# A Minibinder for a NadR/Ttd14 AAA Domain-Containing Protein

Target, a NadR/Ttd14 AAA domain-containing protein from Comamonadaceae: MKIAILGAESTGKTTLARAMQTALQQDHGQAVWVPEALRDWCVRRGRTPRPQEQQEIALAQAQAIDSAGPGYLLADTTPLMTAVYSDVIFGDQSLYRFALEHHTCFELTLLTDTDLPWVADGEQRGGPYWRTAVDRRLRQVLAQQALHYVLIQGHGEARTANALKALGRHPGAAQHAPDPACLLNRPA

Starting binder: MTKEEEEDAFFDSIMEEMKEKFAELAEREDLSPEEREAEEDKLLKERHAMIREYDEFREENRRQ

The predicted pose of the binder on its target:
């Protein structure tokens, strides 16, 4: 089951993705966290991307998501986030077609809210303006494309619990219930 | 300078100029929330226009 975790900067996507992975591994054994390709790209290059470099980052993110094995997959961002960043930061909308086509692989989309404090983080020096601009554009795109998502609010463990509740209510999660024939094979 | 170095210098110049303008706007205390949003939108449009100039510069540079 592939789960997308979207959100602007300082909304706790990575913390949430890793906490959900831990919880799902304890319950069902197979849960994979796919990290944000942009983060690794910035570390390798020692800088933030230029407009023409966004396509390779979106492709790398898609490939990492598509290469994951069975079980739960928690995508810590997706090509759709790269498309939104490129749109807001560079005014370049060319990635949306690829990103929206790829997004169909996710059974559940979670949106991390801006209800956490904004924190300056390395190469992201735009202040709270850029978080607001990205969050606004992301919500506009999700609405315009009629993409269903669950807004994840709260702090710390409560935020993780809210995300796990969203997953438990999803129809795909119900399909993991034990087979009635399997129950008949148990004593009592 | 190599073509890549020229393109990098162009891009870095744009980003530094726009960072300064956004920082100056953030320091203003005389704006209503609505006025601040309008000024931010103007700067964002200016930033995108300058990035289109960078894209055109790269395209011309690659034809040479």
């Amino acid at each position: 089951m592939k789960i997308a975790i979207l959100g602007a900067e300082s909304t706790g996507k990575t913390t949430l993705a890793r906490a959900m992975q831990t919880a799902l591994q304890q319950d069902h054994g197979q849960a994979v966290w796919v990290p944000e390709a942009l983060r690794d790209w910035c570390v390798r290059r020692g800088r933030t991307p230029r407009p023409q470099e966004q396509q390779e980052i979106a492709l790398a993110q898609a490939q990492a998501i598509d290469s994951a094995g069975p079980g739960y997959l928690l995508a810590d961002t997706t090509p759709l986030m790269t498309a939104v960043y490129s749109d807001v930061i560079f005014g370049d909308q060319s990635l949306y077609r690829f990103a929206l086509e790829h997004h169909t692989c996710f059974e559940l989309t979670l949106l991390t809210d801006t209800d956490l404090p904004w924190v300056a983080d390395g190469e992201q020096r735009g202040g709270p303006y850029w978080r607001t601009a990205v969050d606004r554009r992301l919500r506009q795109v999700l609405a315009q494309q009629a993409l269903h998502y669950v807004l994840i609010q709260g702090h710390g463990e409560a935020r993780t619990a809210n995300a796990l509740k969203a997953l438990g209510r999803h129809p795909g999660a119900a399909q993991h219930a034990p087979d009635p024939a399997c129950l008949l094979n148990r004593p009592a | 300078m190599t073509k890549e170095e020229e393109e990098d210098a162009f891009f870095d110049s744009i980003m530094e100029e726009m960072k300064e303008k956004f920082a100056e706007l953030a320091e203003r205390e005389d704006l209503s929330p609505e006025e601040r949003e309008a000024e931010e939108d103007k700067l964002l449009k200016e930033r995108h226009a300058m990035i289109r100039e960078y894209d055109e510069f790269r395209e011309e540079n690659r034809r040479q």

However plausible, the structures and binding effects described here were computed, not measured.

## Contacts along the two helices

The first mutant was Phe11→Gln + Tyr54→Phe + Arg58→Tyr. The binder's Phe11 had rested on the target's Arg50, Pro51 and Phe90, Tyr54 had touched Pro51 and hydrogen-bonded to Gln52, and Arg58 had lain against Gln52. Predicted binding suffered greatly. No reliable complex emerged, perhaps because an aromatic contact and a hydrogen bond were removed together.

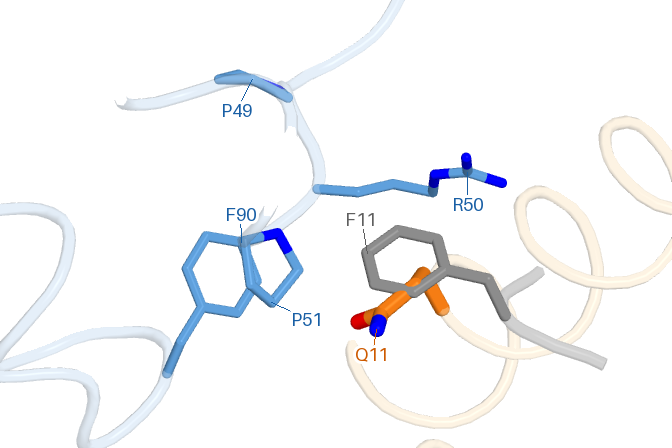
Phe11→Gln beside target Arg50, Pro51 and Phe90, with the old side chain gray, the new one orange and target residues blue. The close-ups each come from a single predicted structure, whose polar contacts are dashed; the text follows the consensus of the predictions, so the two can differ.

Phe22→Met + His48→Arg + Ile51→Arg + Tyr54→Arg altered the binder's contacts with target Tyr129 and Trp130 (Phe22), Val88, Phe90 and Gly91 (His48), Phe90 (Ile51), and Pro51 and Gln52 (Tyr54). The computed verdict was strongly detrimental. The binder's position became uncertain; three arginines probably suited this largely nonpolar surface poorly.

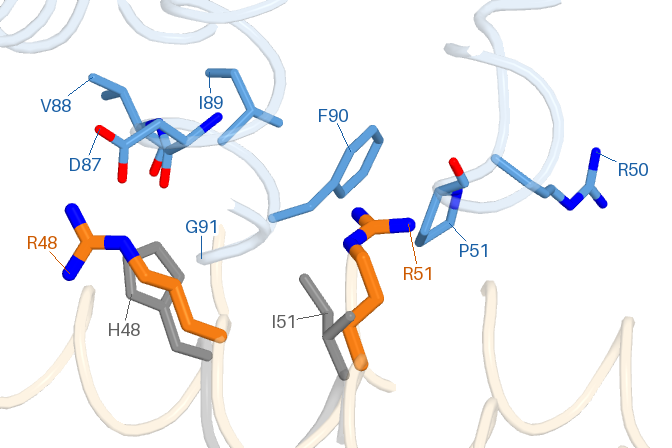
His48→Arg + Ile51→Arg near target Val88, Phe90 and Gly91, overlaid on the earlier pose.

In Asp12→Tyr + Glu37→Phe + Glu40→Leu + Arg58→Tyr, the first two original residues had formed salt bridges with target Arg50 and Arg136, and the others had touched Tyr129 and Gln52. Following these mutations, the modelled complex showed severely impaired binding. Phe37 and Leu40 both met target Tyr129, but neither new tyrosine found a lasting partner. The binder shifted, pulling its Phe22 off target Tyr129 and Trp130 and breaking its Arg47 hydrogen bond to the Ile89 backbone, losses that likely outweighed the new packing.

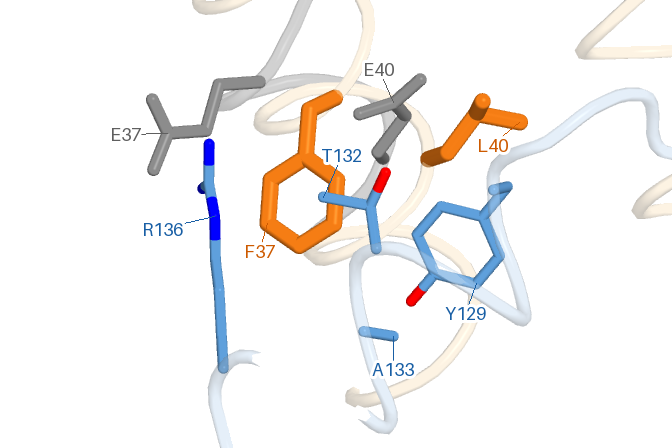
Glu37→Phe + Glu40→Leu with target Tyr129, Thr132, Ala133 and Arg136.

Phe11→Leu + Ile51→Leu + Arg58→Lys changed two binder residues that shared target Phe90 and one that touched Gln52. The mutant was notable for a steep fall in predicted binding. It had no dependable pose although each side chain kept its chemical class, suggesting that shape mattered too.

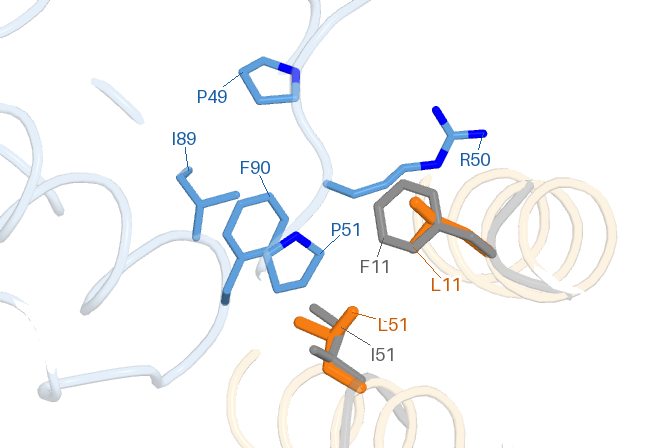
Phe11→Leu + Ile51→Leu around target Pro51 and Phe90, overlaid on the earlier pose.

Asp8→Glu + Phe22→Tyr + Glu40→Tyr + Leu44→Ile involved the binder's Asp8 salt bridge to target Arg50 and three residues lying against Tyr129 or Trp130. Against the best design so far, still the starting sequence, the mutant was at a large predicted disadvantage. Glu8 only grazed target Arg50, Tyr22 kept just Trp130, and Ile44 left Trp130 to join Tyr40 on Tyr129. A new hydrogen bond from binder Asp41 to Tyr129 apparently could not compensate.

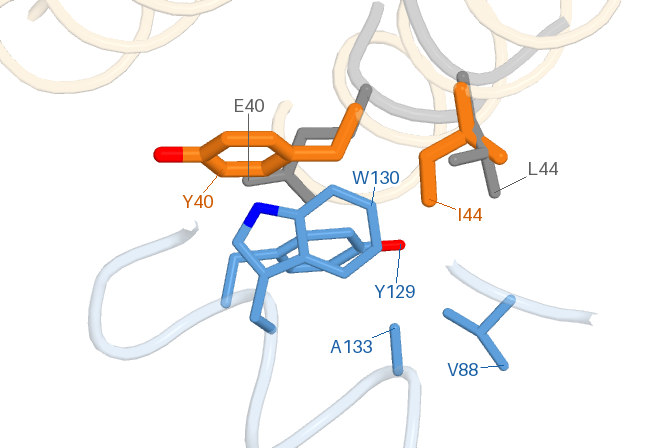
Leu44→Ile + Glu40→Tyr near target Tyr129 and Trp130.

Phe11→Ile + Glu37→Ala + Arg47→Lys replaced the binder's ring on target Phe90, its salt bridge to Arg136, and a side chain that touched Trp130 and hydrogen-bonded to the Ile89 backbone. As for binding, the prediction worsened sharply. No trustworthy arrangement was found, and the loss of the ring at position 11 was again a suspect.

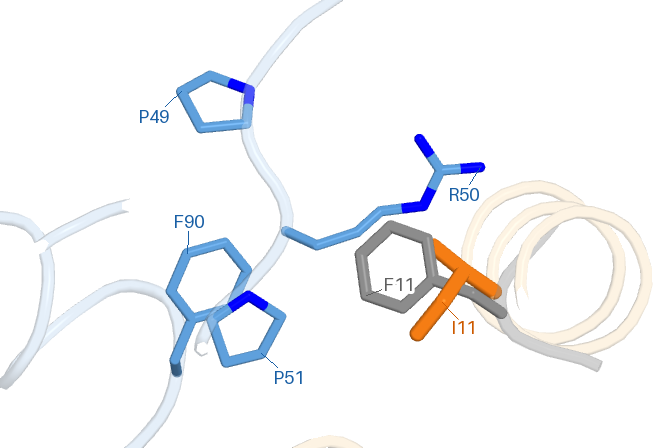
Phe11→Ile beside target Arg50, Pro51 and Phe90, overlaid on the earlier pose.

## The target's Val88–Asp92 segment and its neighbors

In Asp12→Tyr + Leu44→Ile + His48→Ile + Ile51→Trp, the original binder residues had contacted target Arg50, Trp130, the Val88 and Gly91 backbone, and Phe90, respectively. The mutations were judged highly detrimental to predicted binding. The complex could not be modelled with confidence. Isoleucine cannot make histidine's side-chain hydrogen bonds, and tryptophan may have crowded Phe90.

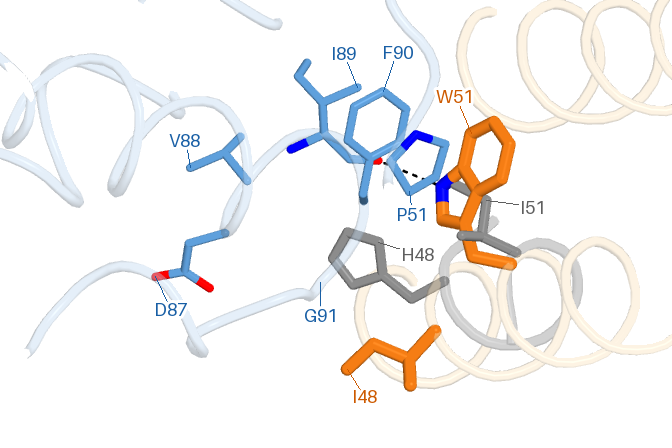
His48→Ile + Ile51→Trp against target Val88, Phe90 and Gly91.

Before Glu37→Gln + Tyr54→Phe + Asp55→Glu, binder Glu37 had paired with target Arg136, Tyr54 had hydrogen-bonded to Gln52, and Asp55 had brushed Pro51. Afterward, the complex showed much weaker predicted binding. Gln37 scarcely reached Arg136, Phe54 kept Pro51 but lost Gln52, and Glu55 approached target Asp92. The missing hydroxyl and the repulsion between like charges probably both contributed.

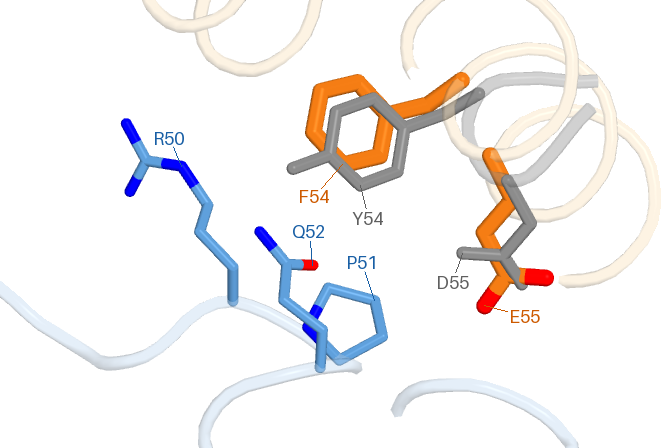
Tyr54→Phe + Asp55→Glu near target Pro51 and Gln52.

Phe11→Gln + Phe22→Leu + Leu44→Phe + Ile51→Val changed two binder residues on target Phe90 (positions 11 and 51) and two on Trp130 (22 and 44). This mutant drew attention by greatly impairing predicted binding. Its placement was unresolved, possibly because three of the four side chains had shrunk.

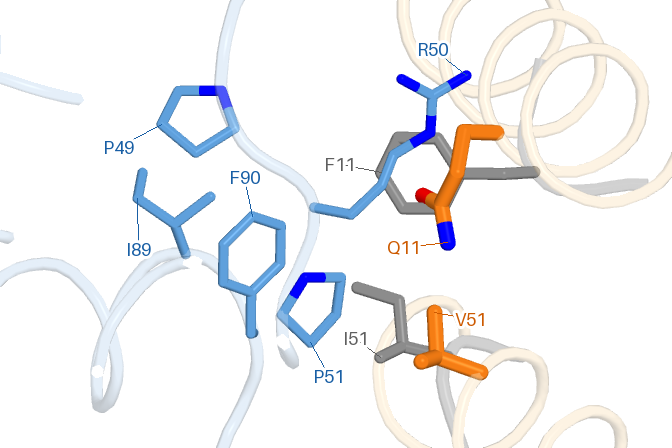
Phe11→Gln + Ile51→Val around target Pro51 and Phe90, overlaid on the earlier pose.

## The target's Tyr129–Arg136 helix and Arg50 loop

Glu40→Met + Leu44→Met + Arg58→Tyr replaced binder residues that had touched target Tyr129, Trp130 and Gln52, respectively. The predicted advantage went to the best design so far. All three contacts survived and Met44 also reached Ala133, so the contacts did not explain the decline.

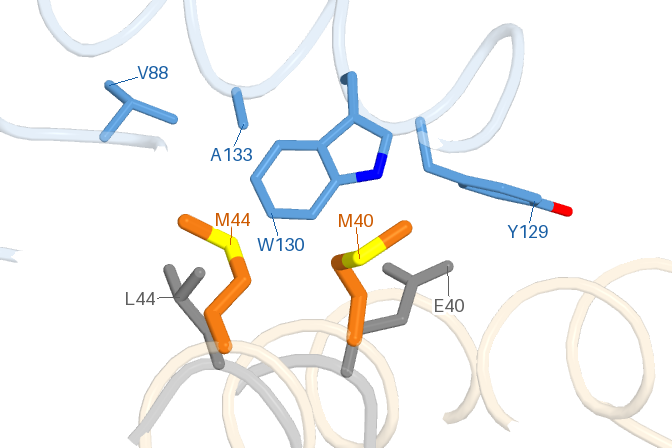
Leu44→Met + Glu40→Met near target Tyr129, Trp130 and Ala133.

Phe11→Tyr + Asp12→Gln + Glu40→Gln altered the binder's ring on target Arg50, Pro51 and Phe90, a salt bridge to Arg50, and a contact with Tyr129. Predicted binding improved, and this mutant became the best design so far. Tyr11 kept all three partners, although Gln12 only skimmed Arg50. Gln40 stayed on target Tyr129, which gained packing from binder Leu44 and a hydrogen bond from Asp41. Keeping the ring while engaging Tyr129 more fully may have helped, but no single mutation could be credited.

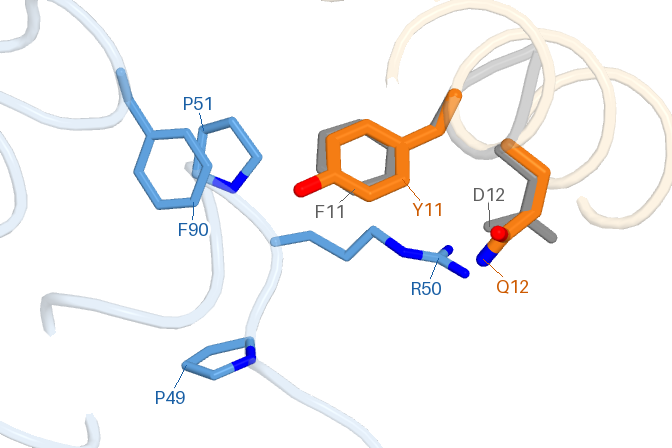
Phe11→Tyr + Asp12→Gln beside target Arg50, Pro51 and Phe90.

Gln12→Asp + Leu44→Phe + Arg58→His was built on that design, where these binder positions had touched target Arg50 lightly, Tyr129 and Trp130, and Gln52, respectively. The computed verdict was heavily unfavorable. No credible pose remained to explain it, though every earlier mutant lacking Arg58 had also fared poorly.

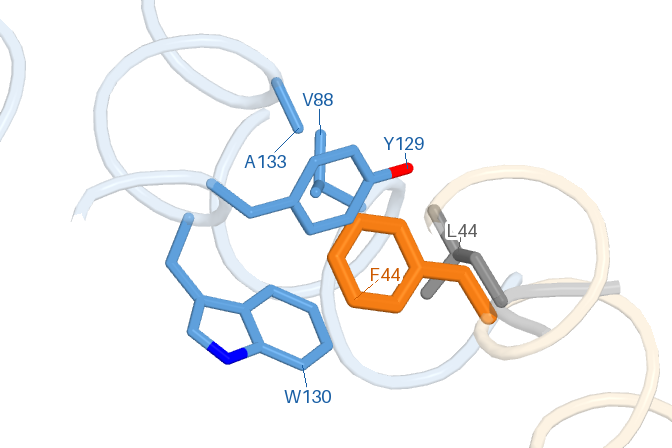
Leu44→Phe near target Val88, Trp130 and Ala133, overlaid on the earlier pose.

In Tyr11→Lys + Ala26→Ile + Glu37→Arg + Arg58→Leu, the original binder residues had met the target's Phe90 patch, Gly126, Arg136 and Gln52, respectively. Following the exchange, predicted binding was badly impaired. The binder had no well-defined position, plausibly because Lys11 and Arg37 would bring positive charges toward target Arg50 and Arg136.

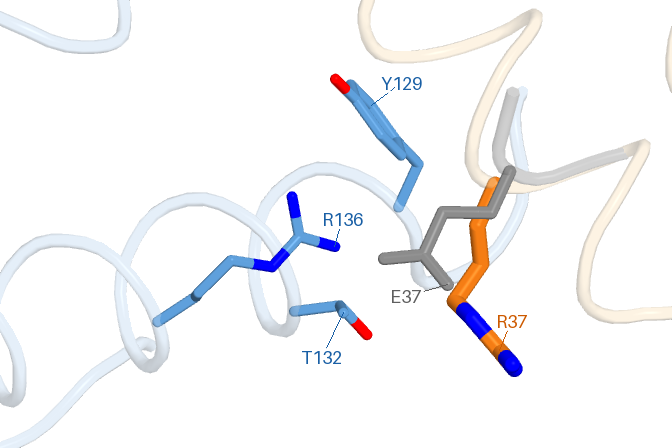
Glu37→Arg near target Tyr129 and Arg136, overlaid on the earlier pose.

Gln12→Asp + Glu37→Ile + Glu56→Ala changed the binder's light contact with target Arg50, its salt bridge to Arg136, and a residue with no steady partner. The mutant was of interest because predicted binding hardly moved, and it was not kept. Asp12 regained the Arg50 salt bridge, Ile37 only brushed target Tyr129 and Arg136, and Ala56 stayed uninvolved. One salt bridge may simply have offset the other.

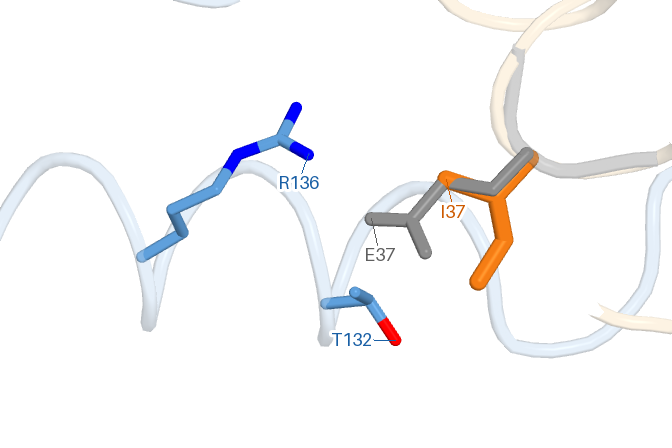
Glu37→Ile beside target Thr132 and Arg136.

In Gln12→Asp + Leu44→Phe + Arg47→Gln + Asp55→Lys, binder Gln12 and Asp55 had grazed target Arg50 and Pro51, Leu44 had lain on Tyr129 and Trp130, and Arg47 had touched Trp130 and hydrogen-bonded to the Ile89 backbone. Against the best design so far, the mutant held the predicted advantage and took its place. Asp12 paired with target Arg50, Phe44 spanned Val88, Trp130 and Ala133, and Gln47 kept the backbone bond. Lys55 lay on target Pro51 and formed a salt bridge with Asp92, while binder Arg36 replaced Asp41 in hydrogen-bonding to Tyr129.

Asp12 and Phe44 had also appeared in the poorly rated His58 mutant, so the difference presumably lay in Gln47, Lys55 or the retained Arg58.

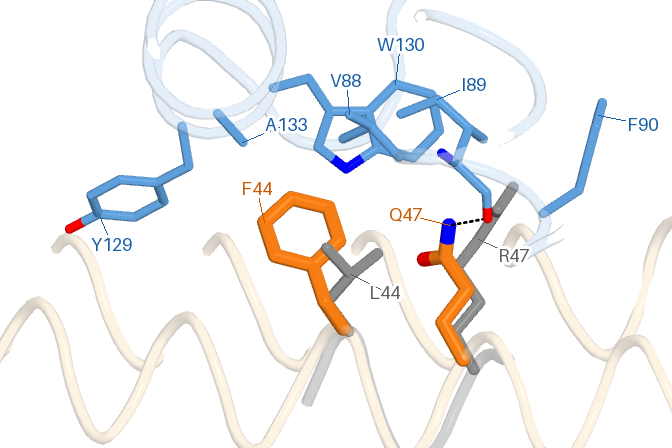
Leu44→Phe + Arg47→Gln with target Val88, Ile89, Trp130 and Ala133.

Asp12→Glu + Ala26→Gly + Phe44→Gly altered the new design's contacts with target Arg50, with Tyr129, and with Val88, Trp130 and Ala133, respectively. Predicted binding suffered severely, and the mutant was discarded. No convincing complex was obtained; the glycines removed packing surface and may have loosened both binder helices.

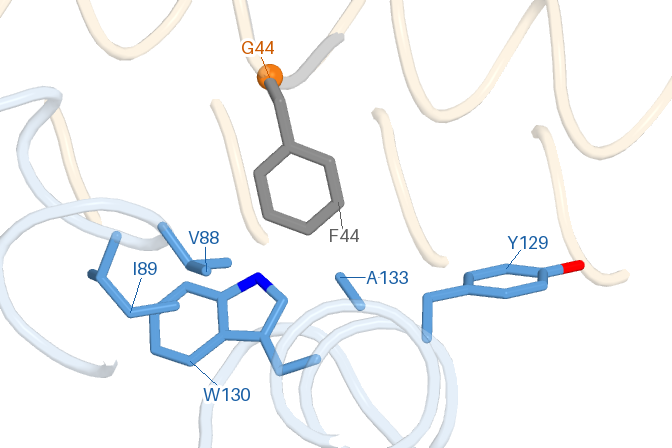
Phe44→Gly near target Val88, Trp130 and Ala133, overlaid on the earlier pose.

## What the target wants from a binder

The best design overall carried Phe11→Tyr + Glu40→Gln + Leu44→Phe + Arg47→Gln + Asp55→Lys, with Asp12 restored. It had a confidently modelled interface and far better predicted binding than the start.

Final binder: MTKEEEEDAFYDSIMEEMKEKFAELAEREDLSPEEREAEQDKLFKEQHAMIREYKEFREENRRQ

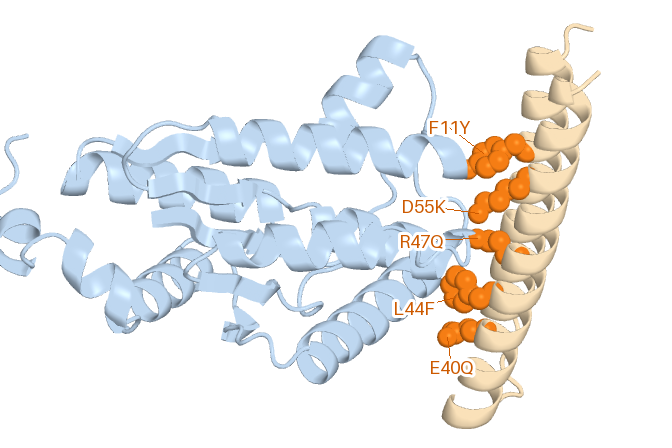
The whole final complex, with the target pale blue, the binder pale orange and the side chains that differ from the start as orange spheres.

Because mutations always came in groups, the preferences at individual positions remained inferences. The predictions favored two nonpolar patches. An aromatic ring at binder position 11, together with Ile51, covered target Pro51 and Phe90. Binder Phe22 and Phe44 covered target Trp130, with Phe22, Ala26 and Gln40 among the residues around Tyr129.

They also favored matching polar groups: binder Gln47 and His48 for the target backbone at Val88, Ile89 and Gly91, and Tyr54 and Arg58 for Gln52. Complementary charges completed the interface, with binder Asp8 and Asp12 at target Arg50, Glu37 at Arg136, and Lys55 at Asp92. The salt bridges from positions 12 and 37 appeared the most negotiable.

The predictions disfavored mutants that removed the ring at position 11, replaced His48, Ile51, Tyr54 or Arg58, put glycine at packing positions, or brought like charges together across the interface.